User: What surface of thymidylate synthase does this minibinder cover, and what can we learn by changing the binder?
Target sequence: MEKIKTVKKECKIEFEEKKSKFIGYVKPVFSKEEAEEYIKYIKNLHSDATHNCSAYKINNNGLEFFKVDDDGEPSGTAGKPMGDIINYMEVSNLVVIATRYFGGIKLGAGGLVRNYAKTAKLAITEAEIIDFIDKIDLIFEIPYERLGEVEKLLKEYEAEVIDKSFLEKIVFKVKINKNFYDNLENYTFINLLDI
Starting binder: HEEEEELRDALKEFLRNHGDESPSEIRAALKRLLERFLRSNGFDASAERIESLLSILASFFEAVGGKLSDEDIDDLIELMNFFFEELLERRRQ

The predicted pose of the binder on its target:
Amino acid sequence: MEKIKTVKKECKIEFEEKKSKFIGYVKPVFSKEEAEEYIKYIKNLHSDATHNCSAYKINNNGLEFFKVDDDGEPSGTAGKPMGDIINYMEVSNLVVIATRYFGGIKLGAGGLVRNYAKTAKLAITEAEIIDFIDKIDLIFEIPYERLGEVEKLLKEYEAEVIDKSFLEKIVFKVKINKNFYDNLENYTFINLLDI
Amino acid sequence: HEEEEELRDALKEFLRNHGDESPSEIRAALKRLLERFLRSNGFDASAERIESLLSILASFFEAVGGKLSDEDIDDLIELMNFFFEELLERRRQ
């Protein structure tokens, strides 16, 4: 089972280097669409900034996305270093944005790489890395005589019961921690339904 | 401090000796240098952590291109110091 880490909270950091102001933003996101929406929000908020660079990584419900953007900085000097920091810190389900206001003193390509990496690391650290619990939807059926045992298991696993139908057999639809899916397969009276 | 100066000197010597090599040759040589440095200073970094560091360094070399100025070398050293401070913190724990 793959352990996934994300960030606890949205945050903002800032610092200055050679008169340039760097503002770092981090937000937990769980889809490509959420990441792009936040990037658009920050770009509108800082439409007067010299650059609004970004990197995001999504690992949620079996979907994986990773994207970087230099937003007009020289190729490979901003988005890629920030994405490398995301991978270095072993975190997913976040978007990192670095807003730069040029202050009149040029940073060389190496200075850009260093400061964008710094921006990402400071922002992710401030947002606090935490474990991410991946949940899945399941539909299964059980015999009536097993209802009490199954409800106890679902409570122990902290499963959310979405629907419970009393047909020829009892049909459950639940949202459950993916880590407990394999445990359910061990019960011969639980018949997983593939709709 | 002393480990940082050792690394700085090793990186400067490395860059003098490998300035005309391809990015992949430079990456391989950097990996050996990092592994040697970590081993001689008692760090136990995972292969995944080392590869992530190398990816950051590769981004630096790709951004700068083939030849490094003195300013580029200073920026590379500062980038490496940023990560070695973290490794030193981890060692004390």

Model: It covers a mostly helical patch of the target, with D84, I85 and Y88 on one side and G110, G111, V113 and the basic R114, K118 and K121 on the other. The binder meets it with helices 3 and 4. All structures and binding outcomes here come from a prediction model, not from measurement. Each variant is compared with the template, the best design so far.

User: In helix 4, binder E78 forms a salt bridge with target R114, while binder E86 bridges to target K121 and hydrogen-bonds to Y88. What do E78->K and E86->Q do?

Model: Predicted binding is about the same, so the template stays. Both bridges and the hydrogen bond disappear. K78 lies against R114 despite their like charges, and Q86 still rests on Y88. These bridges seem dispensable, perhaps because water competes for exposed charges.

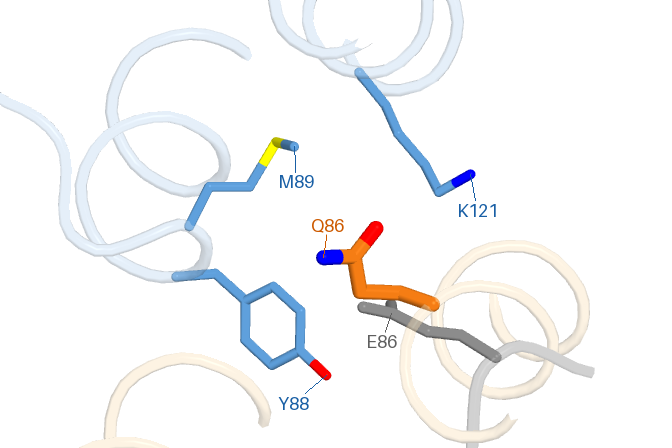
E86->Q beside target Y88, M89 and K121, with the old side chain gray, the new one orange and target residues blue. These views use one predicted model apiece and draw its polar contacts as dashes; the text goes by what most predictions agree on, which may be fewer bonds.

User: Binder V64 in helix 3 only grazes target A109 and G110. What about V64->L with E86->K, again replacing the partner of Y88 and K121?

Model: The pair is predicted to impair binding severely and is dropped. No reliable pose emerges, so there are no new contacts to read. Lysine might repel target K121, or leucine might crowd the backbone near G110, but their effects cannot be separated.

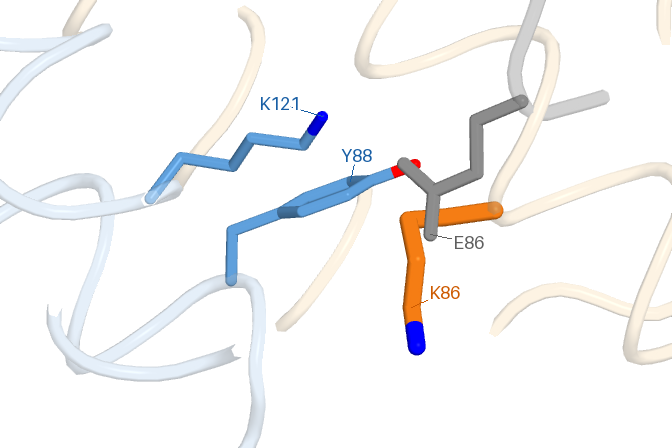
E86->K with target Y88 and K121.

User: Binder S55 hydrogen-bonds to target D84, and binder I56 lies against D84 and Y88. Binder D75 touches target G110, hydrogen-bonds to the G111 backbone and pairs with R114. How do S55->E, I56->H and D75->H fare?

Model: This variant is far inferior by the score, and the template is unchanged. The model cannot place it with confidence. Histidine would be a poor substitute for a small carboxylate that serves both a backbone and an arginine, though either other change could be responsible.

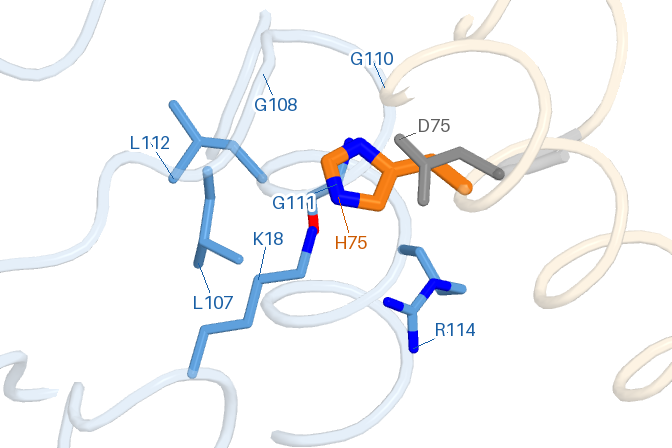
D75->H, overlaid on the template's pose, near target K18, G110, G111 and R114.

User: Binder S59 in helix 3 hydrogen-bonds to target K80 and D84. What happens with S59->T alone?

Model: It is predicted to improve binding, and this variant becomes the template. T59 keeps those hydrogen bonds and also nestles against target K80, P81 and V113. Threonine retains the hydroxyl and adds a methyl group, which probably fills spare room without sacrificing the polar contacts.

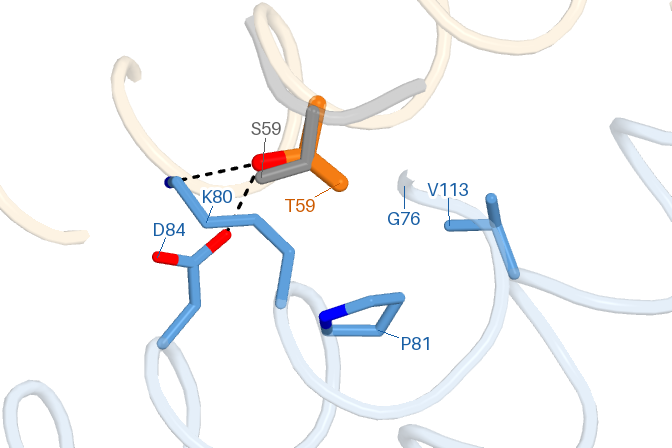
S59->T among target K80, P81, D84 and V113.

User: In this template, binder E78 simply leans on target R114. What about E78->Y?

Model: The score hardly moves, so E78 stays. The tyrosine reaches both R114 and K118 on the target, while binder F83 loses touch with target I85. A ring can lie along long basic side chains, but here that brings no net gain.

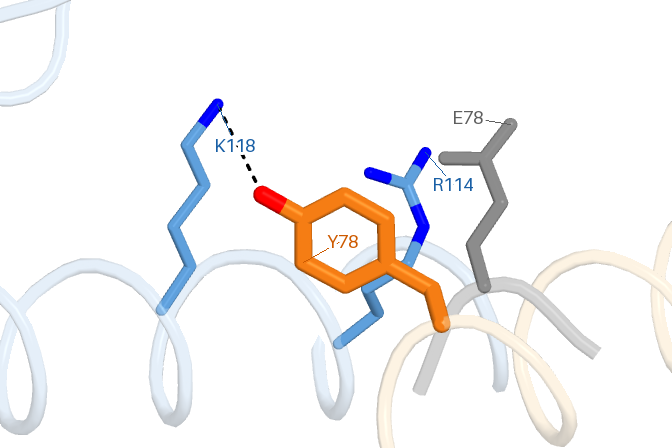
E78->Y with target R114 and K118.

User: Binder F60 in helix 3 sits on target G110 and V113. What does F60->Y do?

Model: The added hydroxyl is predicted to impair binding, so F60 is kept. Y60 touches the same residues but gains no hydrogen bond, and binder D75 loses its contact with target G110. This close, largely nonpolar spot probably has little use for an extra polar group.

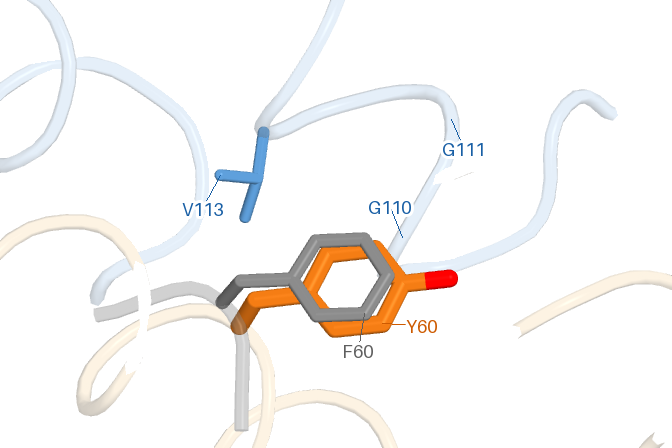
F60->Y beside target G110, G111 and V113.

User: Binder S52, I56 and E86 all touch target Y88, with I56 also on D84 and E86 making a hydrogen bond. What comes of S52->Y, I56->H and E86->F?

Model: Together they are inferior by the score and are not carried forward. Y52 hydrogen-bonds to the target backbone at N87 and Y88, H56 keeps the isoleucine's partners, and F86 touches Y88 without the hydrogen bond. Binder R49 no longer lies against Y88. So many rings may crowd that tyrosine, although no single change can be blamed.

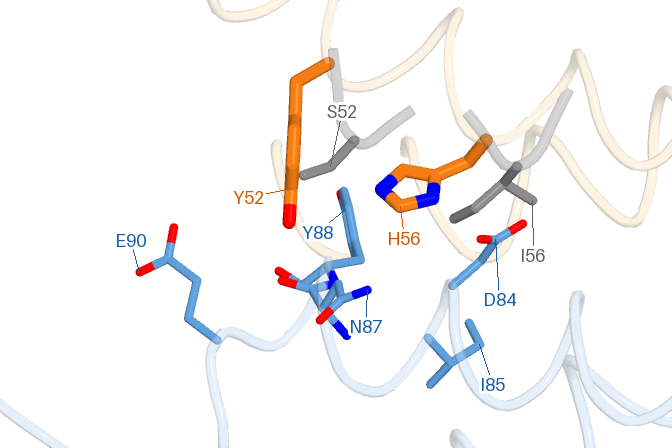
I56->H and S52->Y near target D84, N87, Y88 and E90.

User: Binder T59 hydrogen-bonds to target K80 and D84 and touches P81 and V113, while binder F60 covers G110 and V113. What about T59->F with F60->N?

Model: By the score this is far inferior, and the template stands. F59 meets target T77 and V113 but cannot make the threonine's hydrogen bonds. N60 hydrogen-bonds to target R114 and leaves G110 and V113. The pair likely puts bulk where a small hydroxyl fits, and polarity where a nonpolar ring fits.

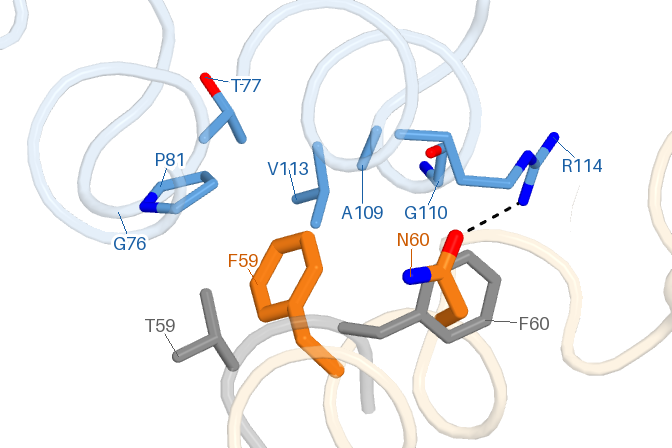
T59->F and F60->N among target T77, P81, G110, V113 and R114.

User: Binder S52 touches target Y88. Binder F82, in helix 4, rests on target K118 and K121, with a backbone hydrogen bond to K121. How do S52->R and F82->L compare?

Model: The variant is superior by the score and becomes the template. R52 lies along Y88 and forms a salt bridge with target E90. L82 settles against target A117 and K118, keeping the backbone bond, and binder F83 now reaches K121. Arginine's reach or leucine's fit against the target helix could explain the gain.

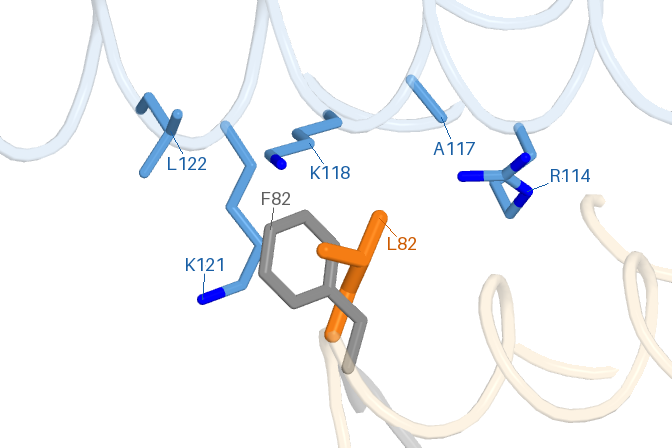
F82->L with target R114, A117, K118 and K121.

User: Binder A45, in a loop, has no steady contact. Binder S55 now only brushes target D84, and I56 touches D84 and Y88. What about A45->M, S55->D and I56->V?

Model: These changes are predicted to improve binding, and all enter the template. M45 grazes target Y88, D55 barely meets D84, and V56 keeps only D84. Binder L53 gains contact with Y88, while R52 loses its bridge to target E90. The smaller valine may let helix 3 settle differently, but the contacts do not clearly explain the gain.

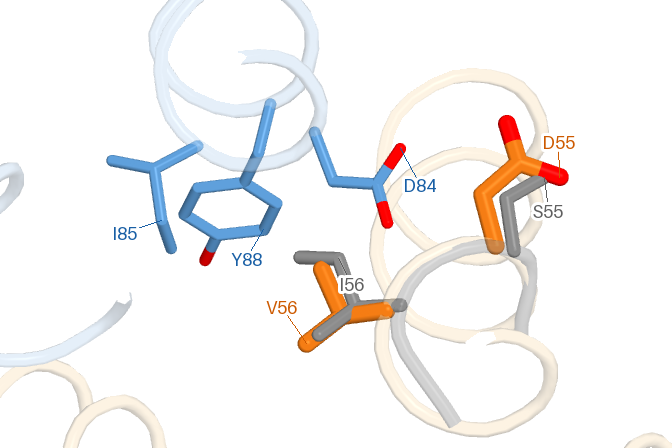
I56->V and S55->D near target D84, I85 and Y88.

User: Binder F83 in helix 4 contacts target I85, Y88 and K121. What does F83->L do?

Model: Predicted binding is essentially unchanged, so F83 remains. L83 gives up I85 and K121 but stays on Y88, adding a backbone hydrogen bond to it. Binder L82 now lies against K121. A smaller hydrophobic side chain appears sufficient.

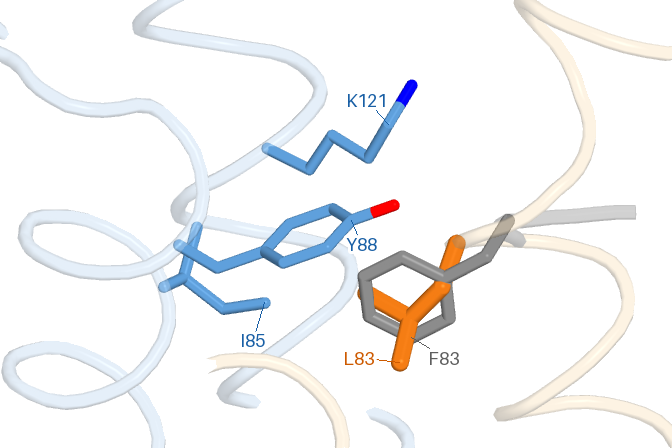
F83->L with target I85, Y88 and K121.

User: Binder E78 has its salt bridge to target R114 in the current template. And E78->T?

Model: It ties with the template by the score and is not adopted. T78 touches R114 without a bridge. As with lysine and tyrosine, the charge here seems to matter little, possibly because binder D75 already pairs with that arginine.

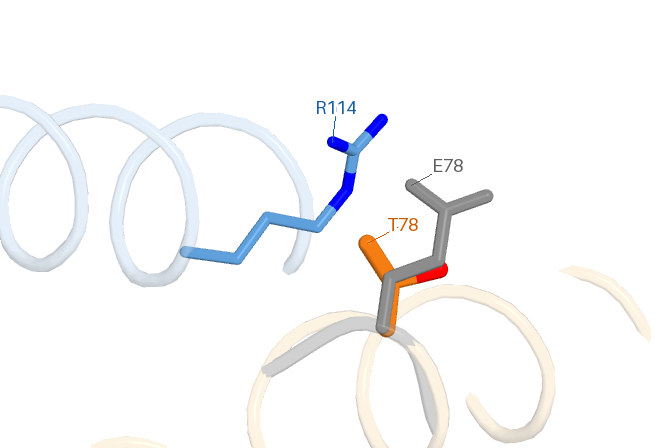
E78->T beside target R114.

User: What if F83->L, at the contact with target I85, Y88 and K121, comes with F84->V? Binder F84 has no steady target contact.

Model: There is no clear difference by the score, and the template holds. L83 again touches Y88 and bonds to it through the backbone. V84 also stays off the target, which probably explains its small effect.

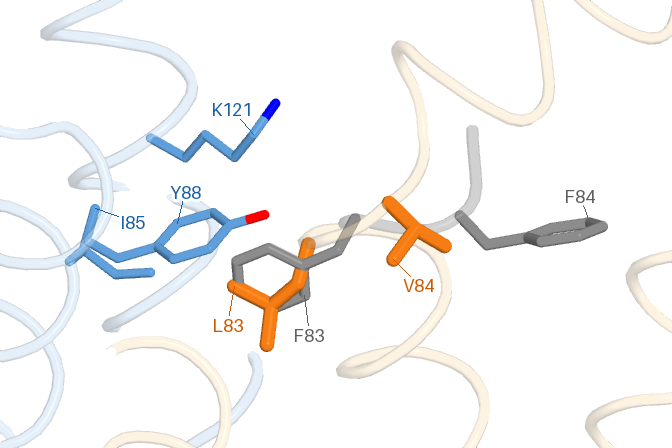
F83->L and F84->V, with target I85, Y88 and K121.

User: Binder S24, in helix 2, also lacks steady contact. How does S24->A fare alongside the same F83->L?

Model: The pair is predicted neither to improve nor to impair binding, so neither change is kept. A24 remains away from the interface, and L83 makes the same contacts with target Y88 as it does alone.

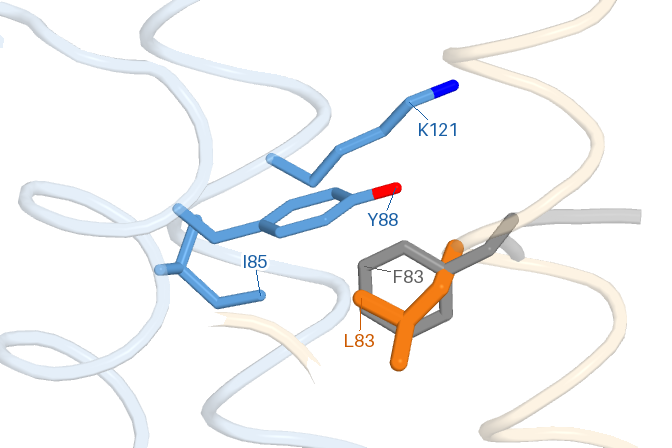
F83->L near target I85, Y88 and K121.

User: Binder D55 grazes target D84, while binder L82 rests on target A117 and K118 and has a backbone bond to K121. What about D55->Y with L82->A?

Model: This is predicted to impair binding and is set aside. Y55 hardly touches D84, and A82 only skims K121. Alanine is probably too short to cover the surface that leucine or phenylalanine reaches, though the tyrosine may contribute.

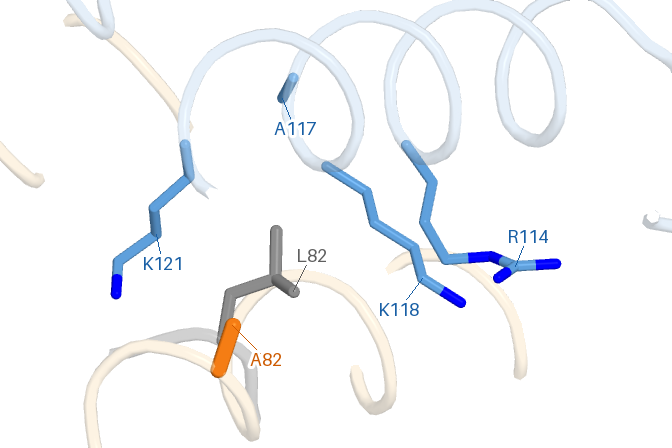
L82->A with target R114, A117, K118 and K121.

User: Which design is best overall?

Model: It is the template carrying A45->M, S52->R, S55->D, I56->V, S59->T and F82->L. It is far superior to the start by the score, with a confidently predicted interface.
Final binder: HEEEEELRDALKEFLRNHGDESPSEIRAALKRLLERFLRSNGFDMSAERIERLLDVLATFFEAVGGKLSDEDIDDLIELMNLFFEELLERRRQ

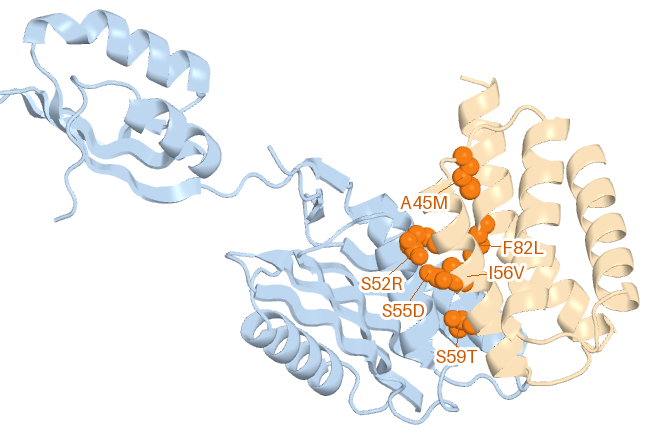
The final complex, with the target pale blue, the binder pale orange and side chains that differ from the start as orange spheres.

User: What does this target want from a binder?

Model: The clearest predicted preferences are in helix 3: threonine at binder position 59, bonding to target K80 and D84 while touching P81, and phenylalanine at 60, over G110 and V113. Binder R49, R52, L53 and F83 surround target Y88, with leucine also acceptable at 83. The predictions favor leucine at 82 against target A117 and K118, arginine at 52 and valine at 56, though each arrives with other changes.

Binder D75 holds target G111 and R114, E71 pairs with K18, and E86 meets Y88 and K121, but none is shown to be essential by itself. Position 78 tolerates varied side chains.

The predictions disfavor tyrosine at 60. With less certainty, since they appear only in combinations, they also argue against rings at 52, 55 and 59, histidine at 56 or 75, asparagine at 60, leucine at 64, alanine at 82, and lysine or phenylalanine at 86. Overall they favor close-fitting side chains that preserve nearby hydrogen bonds over added bulk.